A methionine on a helix, with a tyrosine beside it and other hydrophobic side chains nearby, marks the site on our target, a putative sterol carrier protein from Rhodobacterales.

The target sequence: MCIIGAVHGMSNILQNFIEVLDPRVRGVLRGTAKLILEGEGTVMMDADGARLGDGEADVILKASETVFRAIMDGSQNPVMAYMNGKLKLEGSPQRALKVSAILTGK

The starting binder, a nanobody: QVQLQESGGGLVQAGGSLRLSCAASGSILDGIFVGWYRQAPGKQREFVAISVFTLKYYAGSVKGRFTISRDNAKNTVYLQMNSLEPEDTAVYYCNVKINNENYWGQGTQVTVSA

Every structure and outcome here is computed, and none is confirmed by experiment. Numbering runs sequentially along each chain, without an antibody scheme, and all mutations are in the binder.

Initially, the binder's Phe33 in CDR1 lies against that methionine, Met83, and target Val79, Tyr82, Leu89, Pro93 and Leu97. CDR2 adds hydrophobic packing, while CDR3 hydrogen-bonds to the target's backbone.

Problem: Would phenylalanine 33 to tryptophan, asparagine 100 to arginine and asparagine 102 to leucine give us a better binder?

Solution: No, a far worse one is predicted. The model cannot place this variant reliably. Tryptophan may crowd the hydrophobic patch, or CDR3 may miss its asparagines, but this round cannot separate the causes.

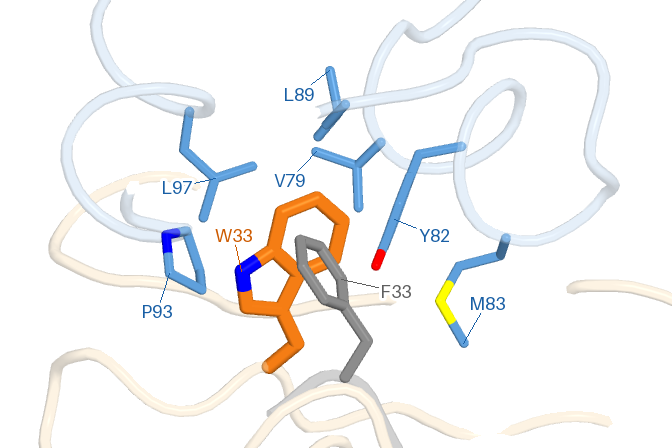
Phenylalanine 33 to tryptophan near target Val79, Tyr82 and Met83, with the old side chain gray, the new one orange and target residues blue. These views use one predicted model apiece and draw its polar contacts as dashes; the text goes by what most predictions agree on, which may be fewer bonds.

Problem: Does asparagine 100 to tyrosine, alone, reduce binding?

Solution: Yes, predicted binding falls sharply. In CDR3, Asn100 rests against target Lys88 and hydrogen-bonds to the Leu89 backbone, while its own backbone bonds to Tyr82. Tyrosine yields no dependable pose, suggesting that this strand suits a small polar partner.

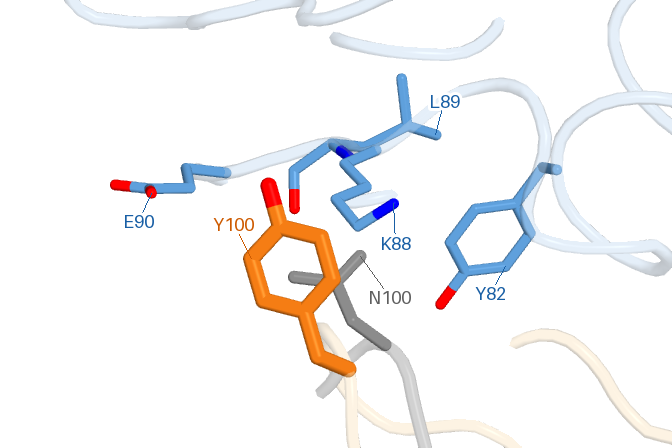
Asparagine 100 to tyrosine near target Tyr82, Lys88 and Leu89.

Problem: Is lysine 97 to arginine, in CDR3, positive, negative or null for affinity?

Solution: Positive, the model predicts, and we keep it. Both residues lie against target Tyr82 and Met83. Lysine bonds to both backbones and arginine only to that of Tyr82, but the binder's Tyr37 gains a hydrogen bond to target Asn84, which may explain the improvement.

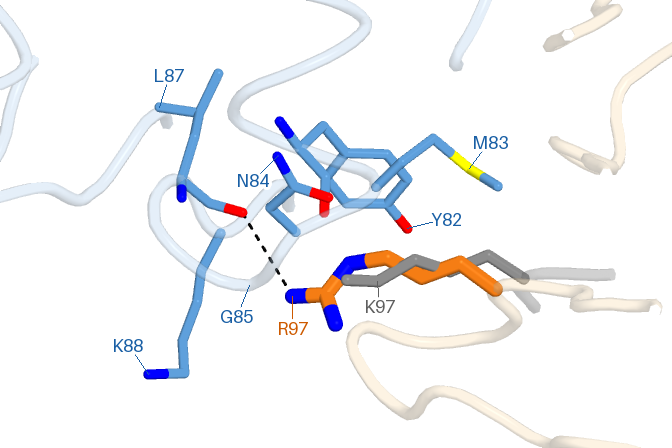
Lysine 97 to arginine near target Tyr82, Met83 and Asn84.

Problem: Would tyrosine 57 to arginine, in CDR2, improve on the best design so far?

Solution: No, we expect a far worse binder. Tyrosine touches target Asn77 and Val79, whereas arginine keeps only Asn77. Although the binder's Phe33 and Ile50 gain packing, a charged side chain probably makes a poor neighbour for the valine.

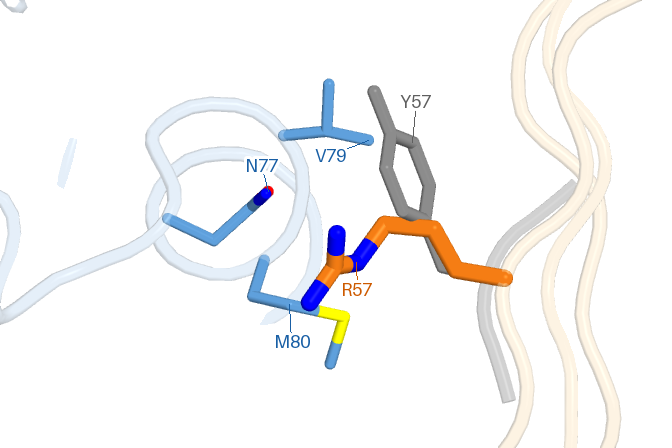
Tyrosine 57 to arginine near target Asn77 and Val79.

Problem: Do phenylalanine 33 to isoleucine, valine 34 to leucine and arginine 97 to leucine reduce binding?

Solution: Yes, greatly, in the prediction. No convincing complex forms. The ring covering target Val79, Tyr82, Met83 and Leu97 is gone, and leucine cannot reproduce arginine's hydrogen bond to Tyr82. Either loss could matter.

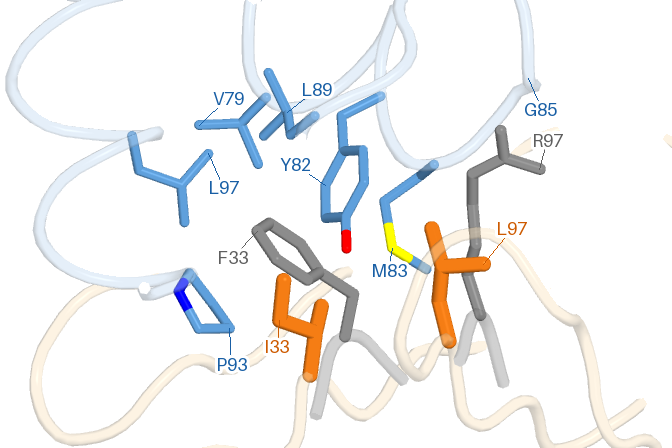
Phenylalanine 33 to isoleucine and arginine 97 to leucine near target Tyr82 and Met83.

Problem: How would you rate asparagine 102 to leucine by itself: positive, negative or null?

Solution: Negative for predicted affinity. In the best design so far, Asn102 hydrogen-bonds to the backbone of target Met83, which leucine merely grazes. The binder's Arg97 picks up a bond to that backbone, apparently without making up the loss.

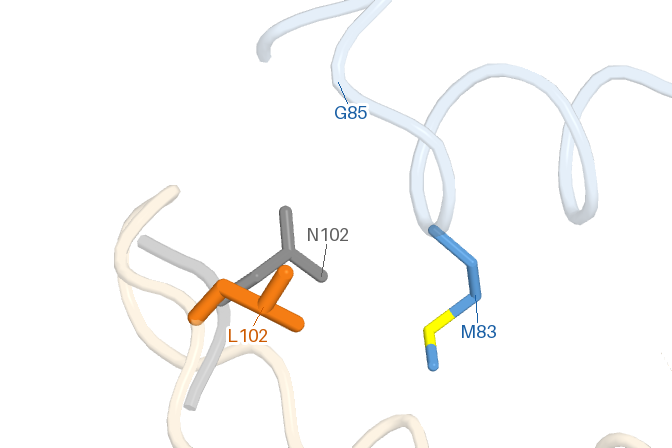
Asparagine 102 to leucine near target Met83 and Gly85.

Problem: Would ordering tyrosine 57 to isoleucine give us a better binder?

Solution: Yes, a better one is predicted, and we carry it forward. Isoleucine keeps target Val79 and trades polar Asn77 for Met80, although the binder's Leu55 slips off target Leu97. A compact aliphatic side chain seems to suit this greasy stretch of helix.

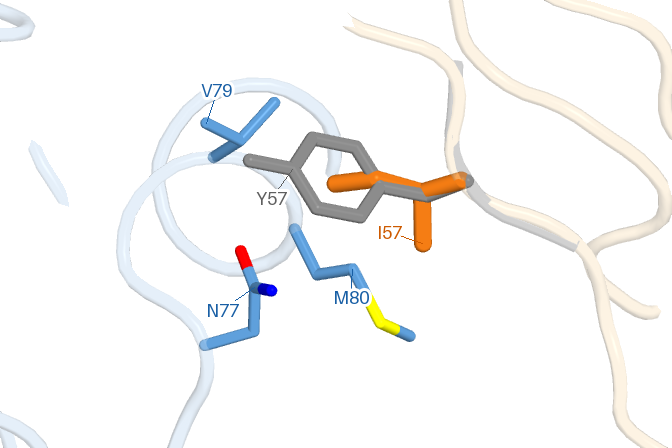
Tyrosine 57 to isoleucine near target Asn77, Val79 and Met80.

Problem: Do phenylalanine 53 to isoleucine, arginine 97 to asparagine and asparagine 102 to leucine reduce binding?

Solution: No, predicted binding increases, and all three stay. In CDR2, Ile53 holds target Pro93 and Gln94 but releases Leu97. The binder's Asn97 leaves target Met83, keeps the bond to Tyr82's backbone and also bonds to its side chain. Leu102 now lies against target Met83 and Asn84, while Tyr37 loses its bond to Asn84. Leucine alone hurts at 102, so its value may depend on its neighbours, or the other mutations may outweigh its cost.

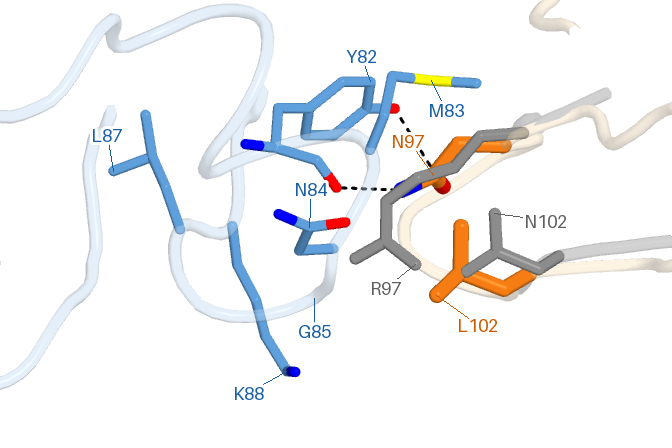
Arginine 97 to asparagine and asparagine 102 to leucine near target Tyr82, Met83 and Asn84.

Problem: Is valine 34 to tyrosine, in CDR1, positive, negative or null?

Solution: Strongly negative for computed affinity. Both residues only brush target Met83, so the contacts offer no explanation. Perhaps the ring disturbs the nanobody's own packing beside Phe33.

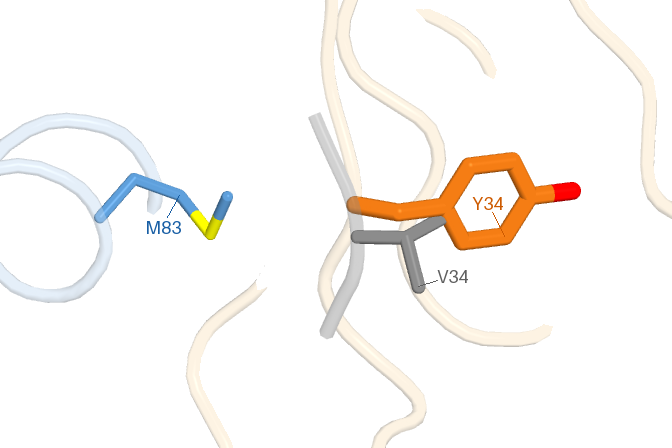
Valine 34 to tyrosine near target Met83.

Problem: Would isoleucine 57 to leucine give us a better binder than we have now?

Solution: No, a roughly equivalent one is predicted, so isoleucine stays. In this background both isomers rest on target Val79, which suggests that aliphatic character matters more than branching.

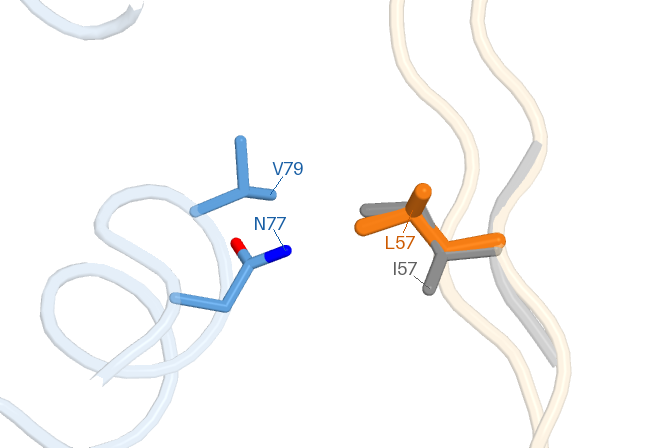
Isoleucine 57 to leucine near target Asn77 and Val79.

Problem: Do valine 34 to isoleucine, glycine 35 to leucine and isoleucine 53 to methionine reduce binding?

Solution: Yes, modelled binding drops steeply. Without a trustworthy pose, we cannot tell whether methionine keeps isoleucine's contact with target Pro93 and Gln94. The binder's Val34 and Gly35 scarcely reach target Met83, so enlarging them may instead strain the nanobody.

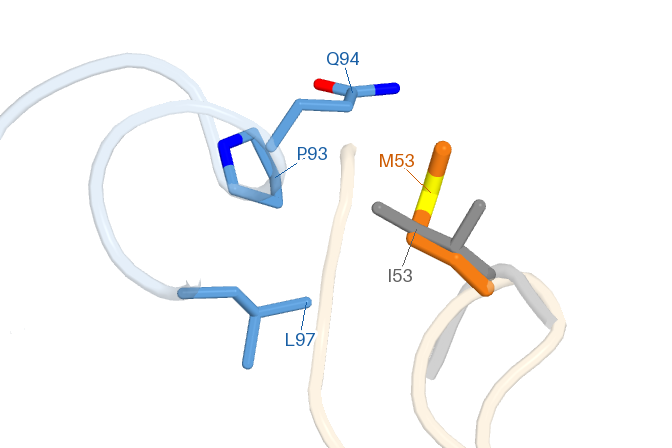
Isoleucine 53 to methionine, overlaid on the earlier pose, near target Pro93, Gln94 and Leu97.

Problem: How would you rate glycine 31 to threonine, asparagine 95 to threonine and leucine 102 to tyrosine?

Solution: Strongly negative for expected affinity. The binder's placement becomes uncertain. Its Gly31 and Asn95 only skim target Pro93 and Met83, respectively, while Leu102 fits against Met83 and Asn84. Tyrosine may be too bulky there, or the threonines may reshape the loops.

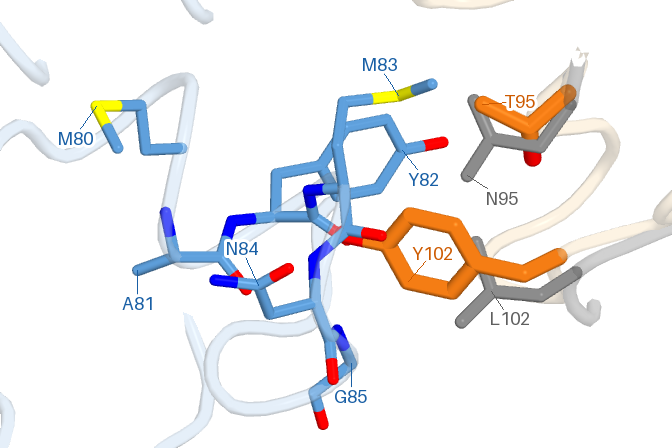
Leucine 102 to tyrosine and asparagine 95 to threonine, overlaid on the earlier pose, near target Met83 and Asn84.

Problem: Would glycine 31 to proline, isoleucine 57 to phenylalanine and asparagine 95 to serine make a better binder?

Solution: No, a much worse one, by prediction. Phe57 still meets target Val79 and Ser95 grazes Met83, but Pro31 finds no stable contact. The binder's Phe33 trades target Val79 and Leu97 for Leu89 and Pro93, possibly because proline redirects CDR1, though this round does not isolate it.

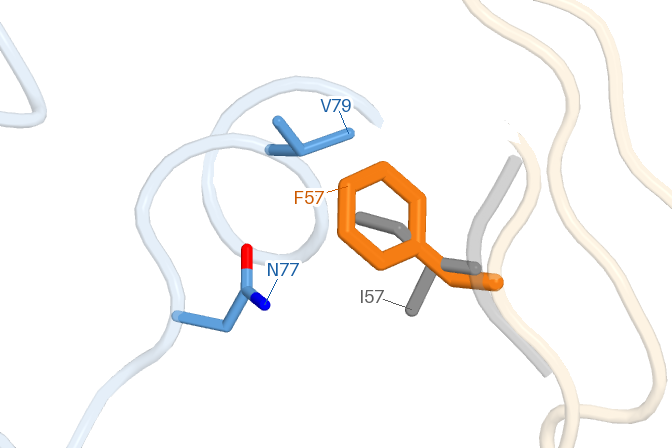
Isoleucine 57 to phenylalanine near target Asn77 and Val79.

Problem: Do phenylalanine 33 to serine, leucine 55 to arginine and asparagine 97 to aspartate reduce binding?

Solution: Yes, the predicted loss is large. No credible pose emerges. Serine removes the central ring, arginine replaces the hydrophobic partner of target Leu97, and aspartate lacks asparagine's hydrogen-bond donor for target Tyr82. Each is a plausible cause.

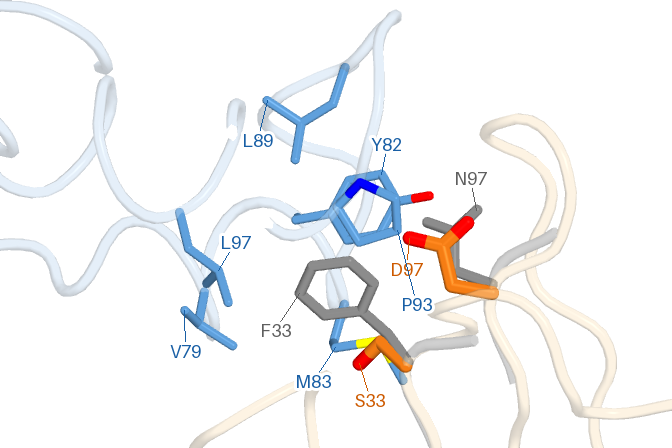
Phenylalanine 33 to serine and asparagine 97 to aspartate, overlaid on the earlier pose, near target Tyr82 and Met83.

Problem: Is asparagine 97 to lysine positive, negative or null?

Solution: Negative for modelled affinity. Lysine keeps the bond to target Tyr82's backbone and reaches Met83, but gives up the bond to Tyr82's side chain, and the binder's Leu102 loses Met83. The shorter asparagine may both engage the tyrosine better and leave room for leucine.

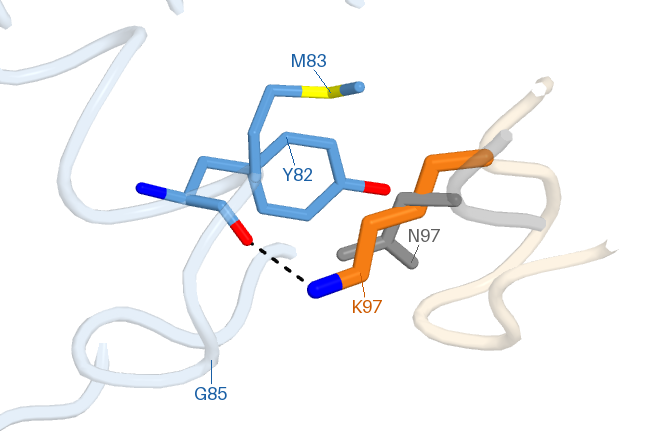
Asparagine 97 to lysine near target Tyr82 and Met83.

Problem: Would phenylalanine 33 to tyrosine, leucine 55 to arginine and asparagine 95 to tyrosine give us a better binder?

Solution: No, the prediction is far worse. Tyr33 retains the ring's contacts and Tyr95 settles on target Met83, but Arg55 abandons target Leu97. The binder's Val52, Ile53 and Leu102 also lose target Leu97, Pro93 and Met83, respectively. That lost packing probably outweighs the gains, including a restored bond from Tyr37 to target Asn84.

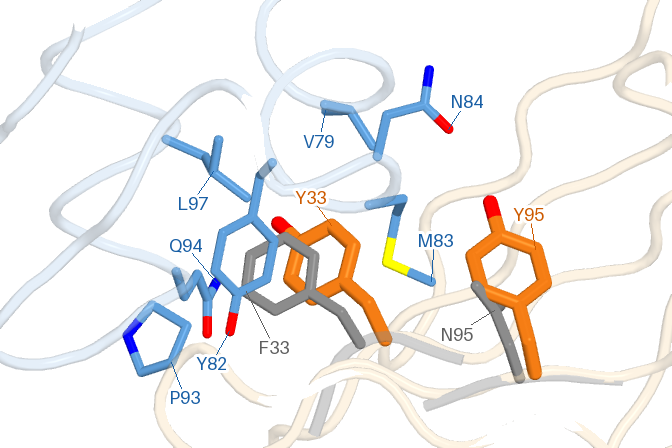
Phenylalanine 33 to tyrosine and asparagine 95 to tyrosine near target Tyr82, Met83 and Leu97.

Problem: Do leucine 55 to glutamate, isoleucine 57 to tyrosine and asparagine 97 to lysine reduce binding?

Solution: Yes, computed binding falls a long way. Tyr57 keeps target Val79, but Glu55 lets go of target Leu97, Lys97 forfeits the side-chain bond to Tyr82, and Leu102 leaves Met83 and Asn84. Tyrosine and lysine each trail in single comparisons, so the new acid need not bear all the blame.

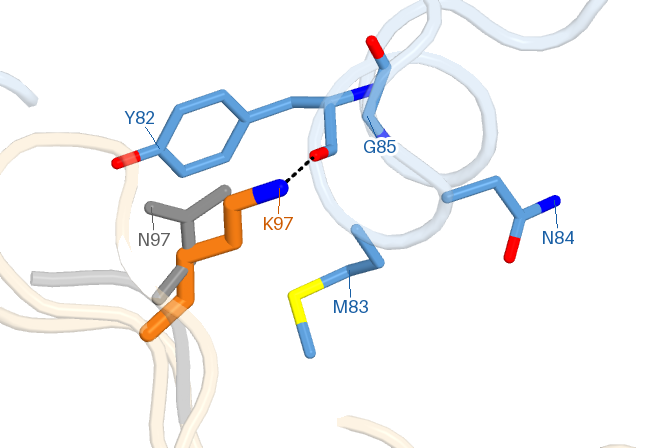
Asparagine 97 to lysine near target Tyr82, Met83 and Asn84.

The best design overall comes from the eighth round and is predicted to bind far better than the start. It carries phenylalanine 53 to isoleucine, tyrosine 57 to isoleucine, lysine 97 to asparagine and asparagine 102 to leucine.

Its sequence: QVQLQESGGGLVQAGGSLRLSCAASGSILDGIFVGWYRQAPGKQREFVAISVITLKIYAGSVKGRFTISRDNAKNTVYLQMNSLEPEDTAVYYCNVNINNELYWGQGTQVTVSA

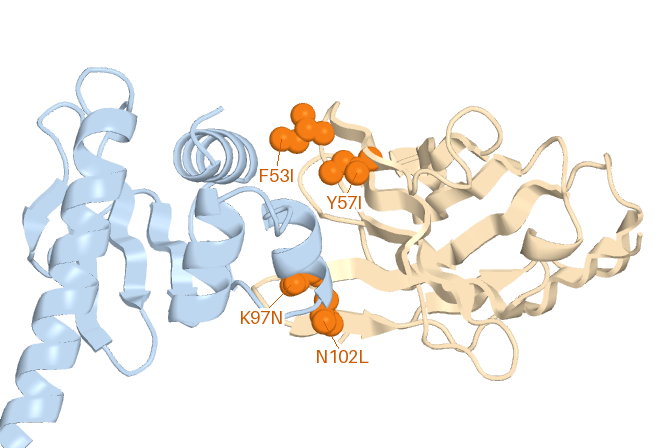
The final complex, with the target pale blue, the binder pale orange and side chains that differ from the start as orange spheres.

What does this target want? The predictions favor a hydrophobic centre edged with hydrogen bonds. The binder's Phe33 spans target Val79, Tyr82, Met83 and Leu97, supported by Phe47 and Ile50 on target Met80. In CDR2, Val52 and Leu55 cover target Leu97, Ile53 meets Pro93 and Gln94, and isoleucine or leucine at 57 suits Val79. In CDR3, they favor small amides, Asn97 for target Tyr82 and Asn100 for the Leu89 backbone, with Leu102 against Met83 and Asn84 when Asn97 accompanies it.

They disfavor arginine at 57 and tyrosine at 34 or 100. Replacing Phe33 or putting a charge at 55 also looks unpromising, though that evidence comes only from combined mutations.